The antibody Fv described here covers a mixed surface of an NAD-binding protein from Halorientalis, made up of exposed β-strands, the helices and loops around them, and a stretch near the N-terminus. The target sequence may represent a single domain. None of these binders has been made or assayed, and all structures and effects on binding are computed predictions.

Target sequence: MTLVKKGRPSLGCSGDSPTVVVVGRRAAKALAVHLDETTTVRYASSDQQLVRQATNAGLDAGCVDETDAGSLCPVTEHADAAVVVFDSNRSTLLTAQLLRVCCNVEDVFATVTEPAHVDAFEGTGIRLLDTQSWLAGIVREELALSAVDA

Starting heavy and light chains: VH: QVQLVQSGAEVRKPGASVTVSCKTSGYGAHKRSIVWVRQAPGQGLEWMGVIDQRDGKTYFAQKFKGRVTLTRDTSTSTVFMELSSLRSDDTAIYYCARLNWLAYLSKPTYVFGFWGQGTLVTVSS VL: DIVMTQSPLSLPVTPGEAASISCRSSQSLVDDKGNNRLDWYLQKPGQSPQLLIYLASELATGVPHRFSGSGSGTEFTLKISRVEAEDVGVYYCMQSLEGYTFGQGTKVEIK

Computed backbone of the complex, before any changes:
């Protein structure tokens, strides 16, 4: 994206790293902080206090209505991907679908808390992140190492 | 904890050049655009130019085209402002600032969200 | 080039009174999305500038609600409903539609 004279902020995003919008609450903010080390990140949430905290810390952040495409789509301008992180698979599915379908974000990732809800995401084009399965794997490896050392 | 730390005060003679550095730290330090603004004694703020640290692209205020050069070193997250052919009216405090993306009620914009402490450059014979 | 003009340039106030600062641009600051590309910065004595208001009317994080911004197109106003001692400093409007241009500044002082 090149700087334009029609009121776009100055320099565009022609860099090598993708722009990712992370949507959600506290867990989404934590993820955004980690991703910002290597990626251009915007944090979006309906929680004004979390947005204030993120902004004060220097993260690019904005307040949105997560259930409204008119509110979500402007913050996805020129974004390559979105990651949706909510405690509820219902909220996650709703927001992820708005981003994919209404805002036309090409790569939408969503976290899931339970495997049984994966079917609700079928046919959506949304890519699921099963963080609990991955975490369980790490714990099993650590327990195996402790048994060997004992 | 975004910080912009500028190099120390400089004294130069007319006709010389000066370089002021601005080291950034915190979230996305090497991925954000840096603007330069100066303030002559007792005067207002004057924007000089901007550099995108990611690709090195620059854009300058018309008044400073040809005299100001902006460069960056991504390995140290440092931006350098060089002003050449100095005159006595270039005596000023020079600030760097980081562009920060904000959105409220779906209205995104970029603002000068974090500022360096300023660097006094004095040009006198 | 867009010219930004502030009025007044000096504004002595009594604590507790309202203050109003005007900013006029030489051309409309409305962008292609309908937003007014005008921000307000405060420079307190001995400090670097800090953001107060963006997009003409939106308060920056941590800015007290006694500050407000209004206006559209070419005319904009910053108001302080009740001035406090900590509000002294120089207030600048800045257009961000085409490059960046600051107004001359308005110095607010306690009488």
């Amino acid at each position: 994206m090149t700087l334009v004279k029609k009121g776009r902020p100055s320099l565009g995003c022609s860099g090598d790293s993708p722009t990712v919008v992370v949507v959600g609450r506290r867990a989404a903010k934590a993820l955004a902080v980690h991703l910002d080390e290597t990626t251009t990140v915007r944090y979006a949430s309906s929680d004004q206090q979390l947005v204030r905290q993120a902004t004060n810390a220097g993260l690019d952040a904005g307040c949105v209505d997560e259930t409204d495409a008119g509110s979500l789509c402007p913050v996805t301008e020129h974004a390559d991907a979105a990651v949706v992180v909510f405690d509820s698979n219902r909220s996650t599915l709703l927001t992820a679908q708005l981003l994919r379908v209404c805002c036309n974000v090409e790569d939408v990732f969503a976290t899931v808390t339970e495997p049984a809800h994966v079917d609700a995401f079928e046919g959506t084009g949304i890519r699921l992140l099963d963080t609990q399965s991955w975490l369980a794997g790490i714990v099993r490896e650590e327990l195996a190492l402790s048994a060997v050392d004992a | 904890q975004v910080q912009l730390v500028q190099s120390g005060a400089e004294v130069r003679k007319p006709g010389a050049s000066v370089t002021v550095s601005c080291k950034t730290s915190g979230y996305g330090a090497h991925k954000r655009s840096i603007v330069w603004v100066r303030q002559a004694p007792g005067q207002g703020l004057e924007w000089m130019g901007v550099i995108d640290q990611r690709d090195g692209k620059t854009y300058f205020a018309q008044k400073f085209k040809g005299r100001v050069t902006l460069t960056r070193d991504t390995s140290t997250s440092t931006v350098f402002m060089e002003l050449s052919s100095l005159r006595s009216d270039d005596t000023a405090i020079y600030y760097c600032a980081r562009l920060n993306w904000l959105a409220y009620l779906s209205k995104p914009t970029y603002v000068f969200g974090f500022w360096g402490q300023g660097t006094l450059v004095t040009v006198s014979s | 080039d867009i010219v930004m003009t502030q009025s007044p340039l000096s504004l002595p106030v009594t604590p507790g009174e309202a203050a109003s600062i005007s900013c006029r641009s030489s051309q409309s600051l409305v962008d292609d999305k309908g937003n007014n590309r005008l921000d307000w910065y405060l420079q307190k004595p001995g400090q670097s500038p800090q953001l107060l208001i963006y997009l003409a009317s939106e308060l920056a994080t941590g800015v007290p609600h006694r500050f407000s911004g209004s206006g559209s197109g070419t005319e904009f106003t910053l108001k302080i409903s009740r001035v406090e001692a900590e509000d002294v400093g120089v207030y600048y409007c800045m257009q961000s539609l085409e490059g960046y241009t600051f107004g001359q500044g308005t110095k607010v002082e306690i009488k």

Numbering is sequential along each chain and follows no antibody scheme. Binder residues are marked heavy or light, and all others belong to the target. In the starting model, heavy CDR-H1 lies against target V33, D36 and A57 to D60, while CDR-H3 runs from G58 past C63 to S71, P74 and V75. CDR-H2 and the light chain reach the N-terminal stretch. Each mutant is built on the current lead, initially the starting design, and compared with it.

## Mutant 1: heavy S33D

With heavy S33D, predicted binding is on par with the current lead. The CDR-H1 serine only grazes target L11, whereas the aspartate forms a salt bridge with R8. The pose shifts, and heavy Y59 comes to rest against P9. The new charge pair brings no net gain, perhaps because it is offset by the cost of stripping water from both partners. The mutation is not retained.

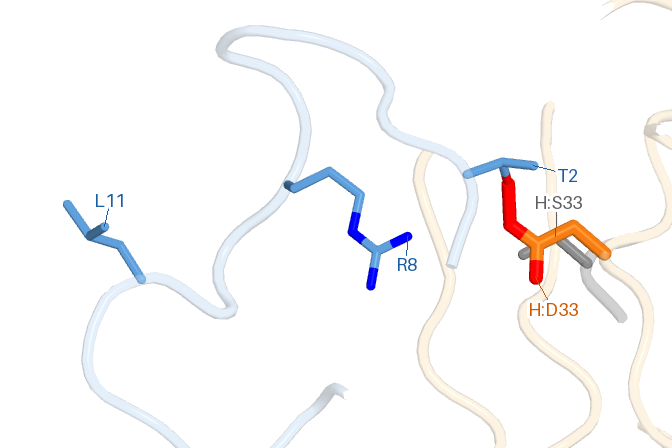
Heavy S33D near target T2, R8 and L11, with the old side chain in gray, the new one in orange and target residues in blue. The close-ups each come from a single predicted structure, whose polar contacts are dashed; the text follows the consensus of the predictions, so the two can differ.

## Mutant 2: heavy R54K

The heavy R54K mutant is predicted to bind the target about equally well. In CDR-H2, the arginine donates a hydrogen bond to target T40. Lysine keeps the positive charge but merely brushes G12, C13 and T40, which suggests that the hydrogen bond contributes little. The lead is unchanged.

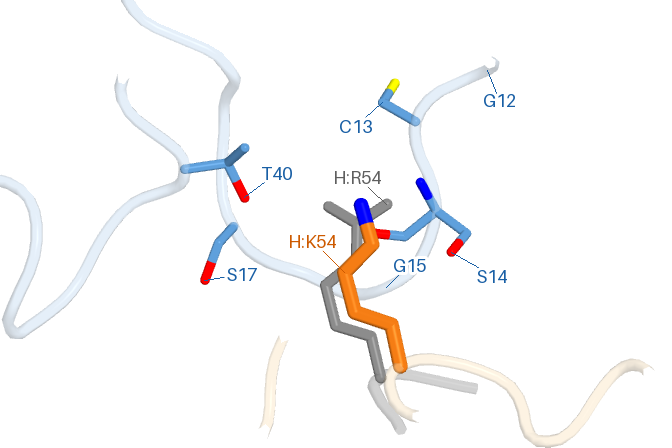
Heavy R54K with target G12 to G15, S17 and T40.

## Mutant 3: heavy R54S

Heavy R54S gives no appreciable change in predicted binding. Serine is short and uncharged, and makes no consistent contact with the target. The hydrogen bond to T40 disappears, as does the packing of heavy K31 against T39. Neither length nor charge appears essential at this position, and arginine stays in the lead.

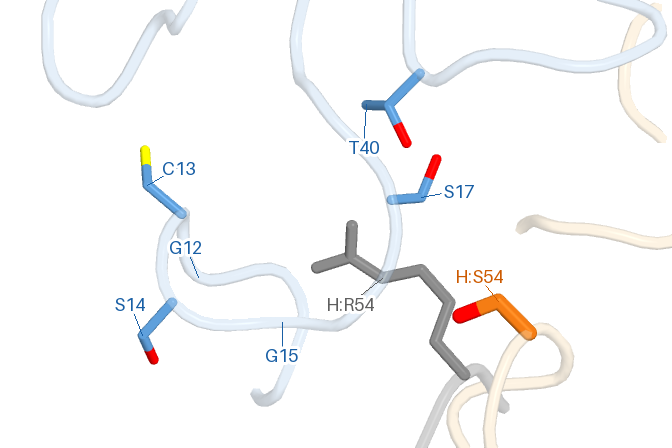
Heavy R54S with target G12 to G15, S17 and T40.

## Mutant 4: heavy Y59H

Heavy Y59H is expected to leave the stability of the complex essentially unchanged. This CDR-H2 tyrosine has no persistent target contact in the lead, and histidine only skims L3 and S10. Exchanging one polar ring for another at the rim of the interface probably alters little buried surface. Tyrosine is kept.

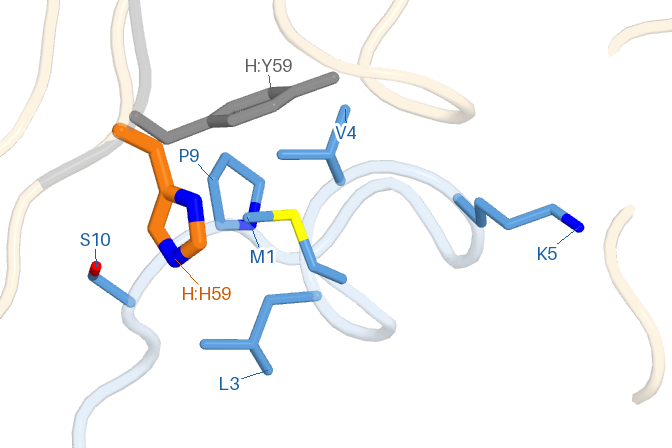
Heavy Y59H with target M1, L3 to K5, P9 and S10.

## Mutant 5: heavy F114D

With heavy F114D, the modelled binder is far weaker than the current lead. The phenylalanine, late in CDR-H3, lies against target G58, where the absence of a side chain lets a flat ring approach the backbone. The aspartate mutant cannot be placed reliably on the target, so its contacts are unknown. Plausibly a carboxylate is a poor replacement for this nonpolar cover, and the ring may also support the CDR-H3 loop itself. The mutation is discarded.

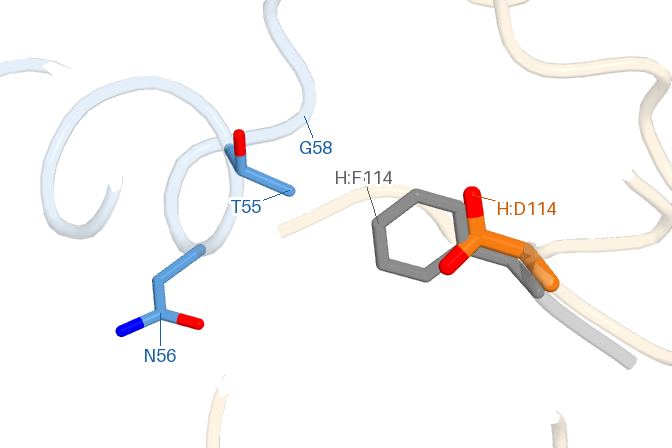
Heavy F114D with target T55, N56 and G58.

## Mutant 6: light S96T

The light S96T mutant is predicted to bind about as well as the lead. The CDR-L3 serine has only a glancing contact with target R8, and threonine makes no lasting contact. The added methyl group apparently finds nothing to pack against, and the mutation is not carried forward.

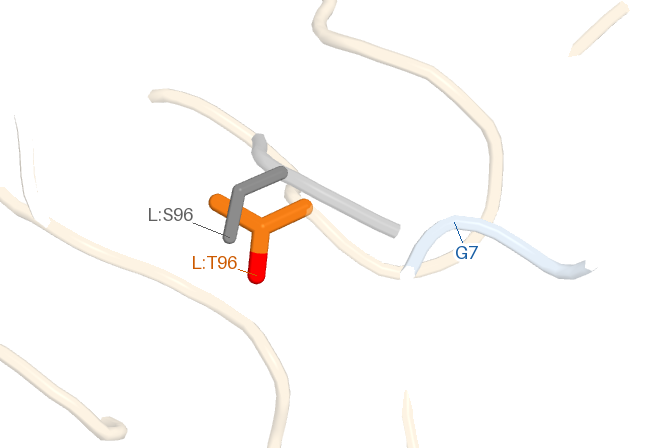
Light S96T with target G7.

## Mutant 7: heavy S106G

Heavy S106G gives a far better binder in the prediction. The CDR-H3 serine hydrogen-bonds to the side chain and backbone of target S71 and nestles against S71 and P74. Glycine gives up those bonds and sits only lightly against G70, S71 and P74. Elsewhere, heavy L105 gains packing with V64, and light Y100 with V4.

Glycine takes up little room and permits backbone angles that other residues disfavor, so it may let the loop settle more comfortably along the target strand. A residue that makes hydrogen bonds can thus still be a poor fit. This mutant becomes the current lead.

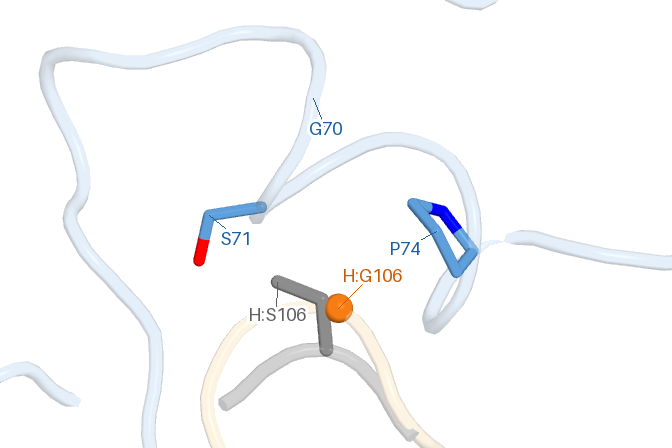
Heavy S106G with target G70, S71 and P74.

## Mutant 8: heavy G106S and P108S

Together, heavy G106S and P108S are expected to weaken the complex. The restored serine at heavy 106 stays in marginal contact with target G70, S71 and P74 and does not recover its hydrogen bonds. Replacing heavy P108 removes its ring from P74, and the serine there has no regular contact. Heavy Y104 now meets C63, heavy Y110 hydrogen-bonds to R42 and light K33 forms a salt bridge with E77, while light Y100 leaves V4.

These new contacts evidently do not compensate. Loss of the glycine could explain the result, as could loss of the proline's packing and rigidity, and this mutant cannot separate them. The lead keeps heavy G106 and P108.

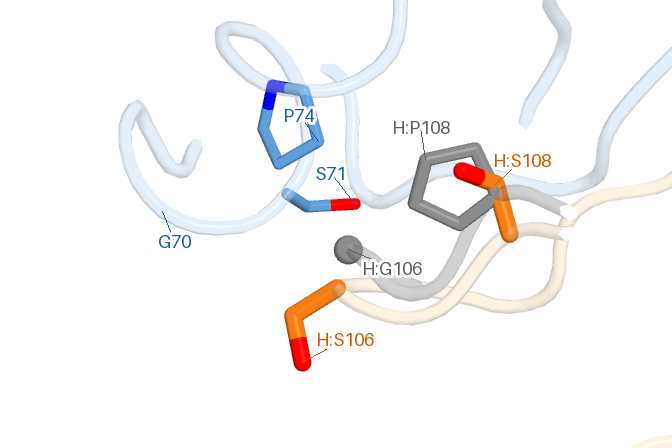
Heavy G106S and P108S with target G70, S71 and P74.

## Mutant 9: heavy S33D and L102V

With heavy S33D and L102V, the modelled binder is tighter than the current lead. Heavy S33 has no sustained contact in this lead, whereas the aspartate lies against target L11 and accepts a hydrogen bond from the G12 backbone. In CDR-H3, leucine and valine at heavy 102 both just reach A61. Heavy K31 gains packing with D36, heavy Y104 with C63, and light K33 pairs with E77, while the contact between light Y100 and V4 is lost.

The aspartate may anchor the N-terminal loop, and the β-branched valine may favor an extended CDR-H3 backbone. Neither can be credited alone, since heavy S33D was neutral in the starting design and heavy L102V is not examined separately. Both enter the lead.

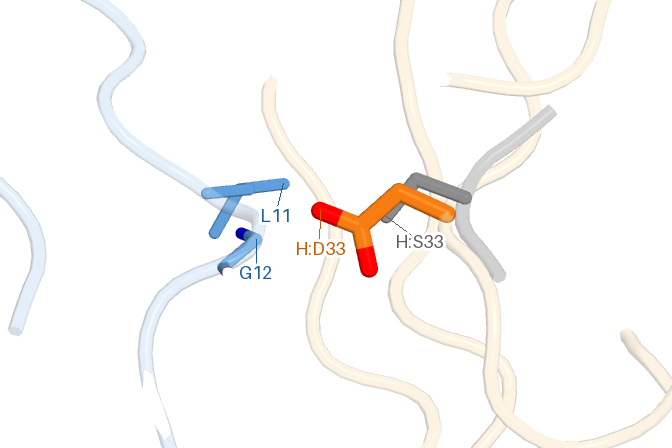
Heavy S33D with target L11 and G12.

## Mutant 10: heavy R54K

On this lead, the heavy R54K mutant is predicted to bind about equally well. The hydrogen bond to target T40 gives way to faint contacts with D16 and T40, and heavy K31 no longer packs against D36. The agreement with mutants 2 and 3 supports the view that this position is tolerant. Arginine is retained.

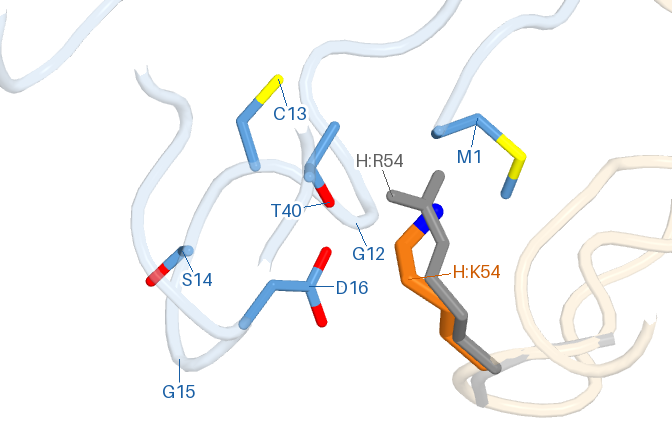
Heavy R54K with target M1, G12 to D16 and T40.

## Mutant 11: heavy H30Y

Heavy H30Y makes little difference to predicted binding. Both rings at this CDR-H1 position only graze target E37. Heavy D33 gains a salt bridge with R8, but heavy R32 loses its hydrogen bond to the G58 backbone, heavy R54 its bond to T40, and heavy W101 its packing with G62. The local contacts do not explain this rearrangement. The lead stays as it is.

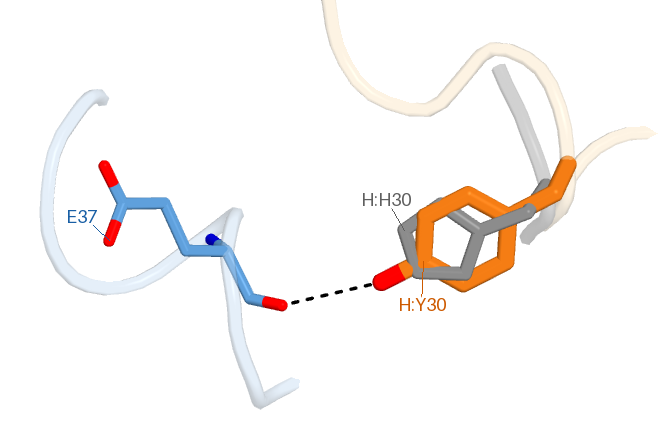
Heavy H30Y with target E37.

## Mutant 12: heavy Y27L

Heavy Y27L is expected to strengthen the complex. In the current lead, this CDR-H1 tyrosine contacts target V33 and A57. Leucine keeps those contacts and also reaches D36 and L59, while heavy N100 in CDR-H3 gains hydrogen bonds to the G58 backbone and to D60. V33, A57 and L59 form an aliphatic patch, which a compact, branched side chain may fit better than a long phenolic ring. The better fit may in turn bring CDR-H3 closer. Heavy Y27L is carried forward.

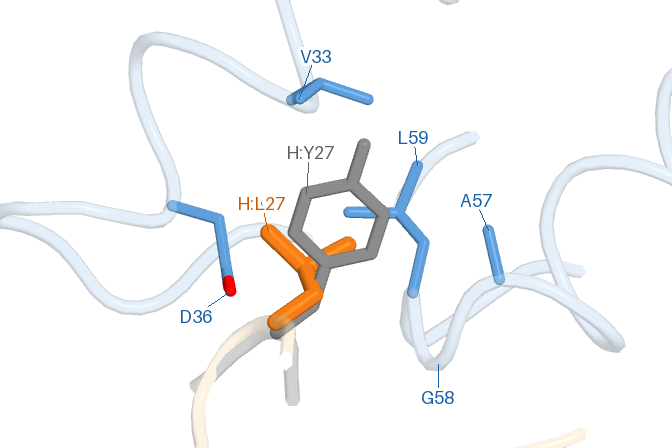
Heavy Y27L with target V33, D36, A57, G58 and L59.

## Mutant 13: light L97Y

With light L97Y, predicted binding is comparable to that of the current lead. The CDR-L3 leucine makes a backbone-to-backbone hydrogen bond with target G7, whereas tyrosine has no dependable contact. Heavy N100 also loses its bond to D60. Neither bond appears decisive, and leucine is kept.

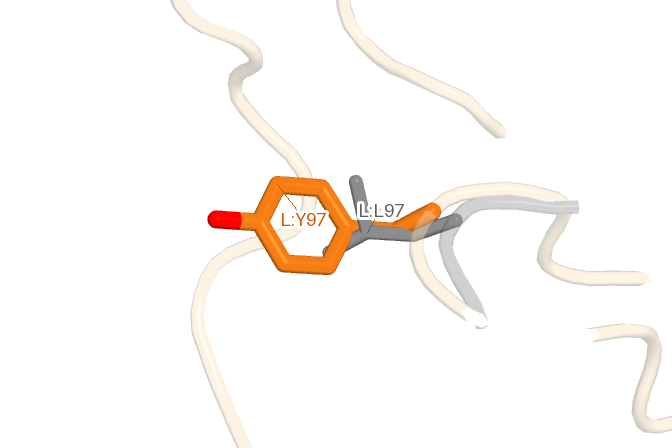
Heavy and light chain close-ups continue with light L97Y, which has no target residue near enough to be drawn.

## Mutant 14: heavy W101E

The heavy W101E mutant is predicted to bind the target far more weakly. The CDR-H3 tryptophan spreads across target R42, D60, A61, G62 and V75, and its backbone hydrogen-bonds to D60 and A61. With glutamate, no trustworthy bound arrangement emerges. The likely causes are loss of the broad indole surface and introduction of a negative charge near D60, which the nearby R42 apparently cannot offset. Tryptophan is retained.

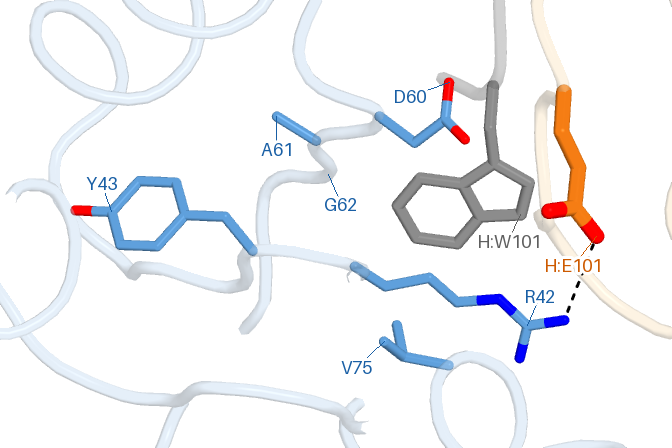
Heavy W101E with target R42, Y43, D60, A61, G62 and V75.

## Overall lead and interface preferences

The best design is mutant 12, which carries heavy Y27L, S33D, L102V and S106G with an unchanged light chain. It is predicted to bind far better than the starting design, and its interface is modelled with confidence.

Final heavy and light chains: VH: QVQLVQSGAEVRKPGASVTVSCKTSGLGAHKRDIVWVRQAPGQGLEWMGVIDQRDGKTYFAQKFKGRVTLTRDTSTSTVFMELSSLRSDDTAIYYCARLNWVAYLGKPTYVFGFWGQGTLVTVSS VL: DIVMTQSPLSLPVTPGEAASISCRSSQSLVDDKGNNRLDWYLQKPGQSPQLLIYLASELATGVPHRFSGSGSGTEFTLKISRVEAEDVGVYYCMQSLEGYTFGQGTKVEIK

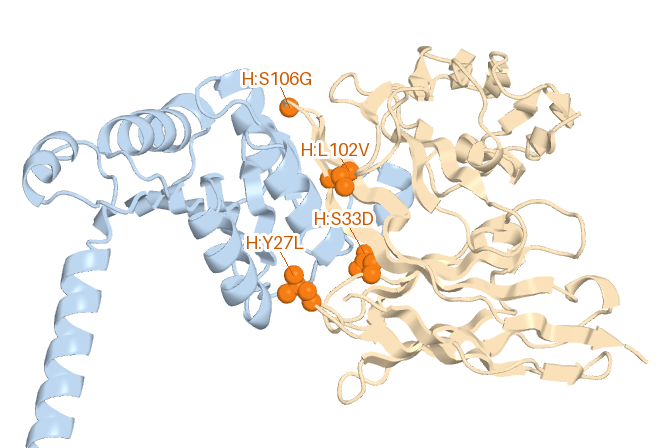
The whole final complex, with the target in pale blue, the binder in pale orange and side chains that differ from the start as orange spheres.

The predictions favor a binder centered on target G58 to V64. Heavy W101 covers the exposed strand surface and heavy F114 lies against G58, so both are best kept large and aromatic, although acidic residues are the only alternatives examined. Heavy W101, A103 and L105 pair their backbones with target A61 and C63. Around them, heavy R32, R98 and N100 supply hydrogen bonds to the G58 backbone, and the basic heavy K31 and R32 suit the acidic patch of D36 and D60. These polar side chains are supported by the modelled contacts only, as none is mutated.

The models also prefer leucine at heavy 27 for the V33, A57 and L59 patch, and glycine at heavy 106 beside S71, with heavy P108 left against P74. Heavy D33 and V102 are supported only as a pair. The substitutions tried at heavy 30, 54 and 59 and at light 96 and 97 change little. The predictions argue against acidic residues at heavy 101 or 114, against serine at heavy 106, and against assuming that an extra hydrogen bond or salt bridge at the rim will improve binding.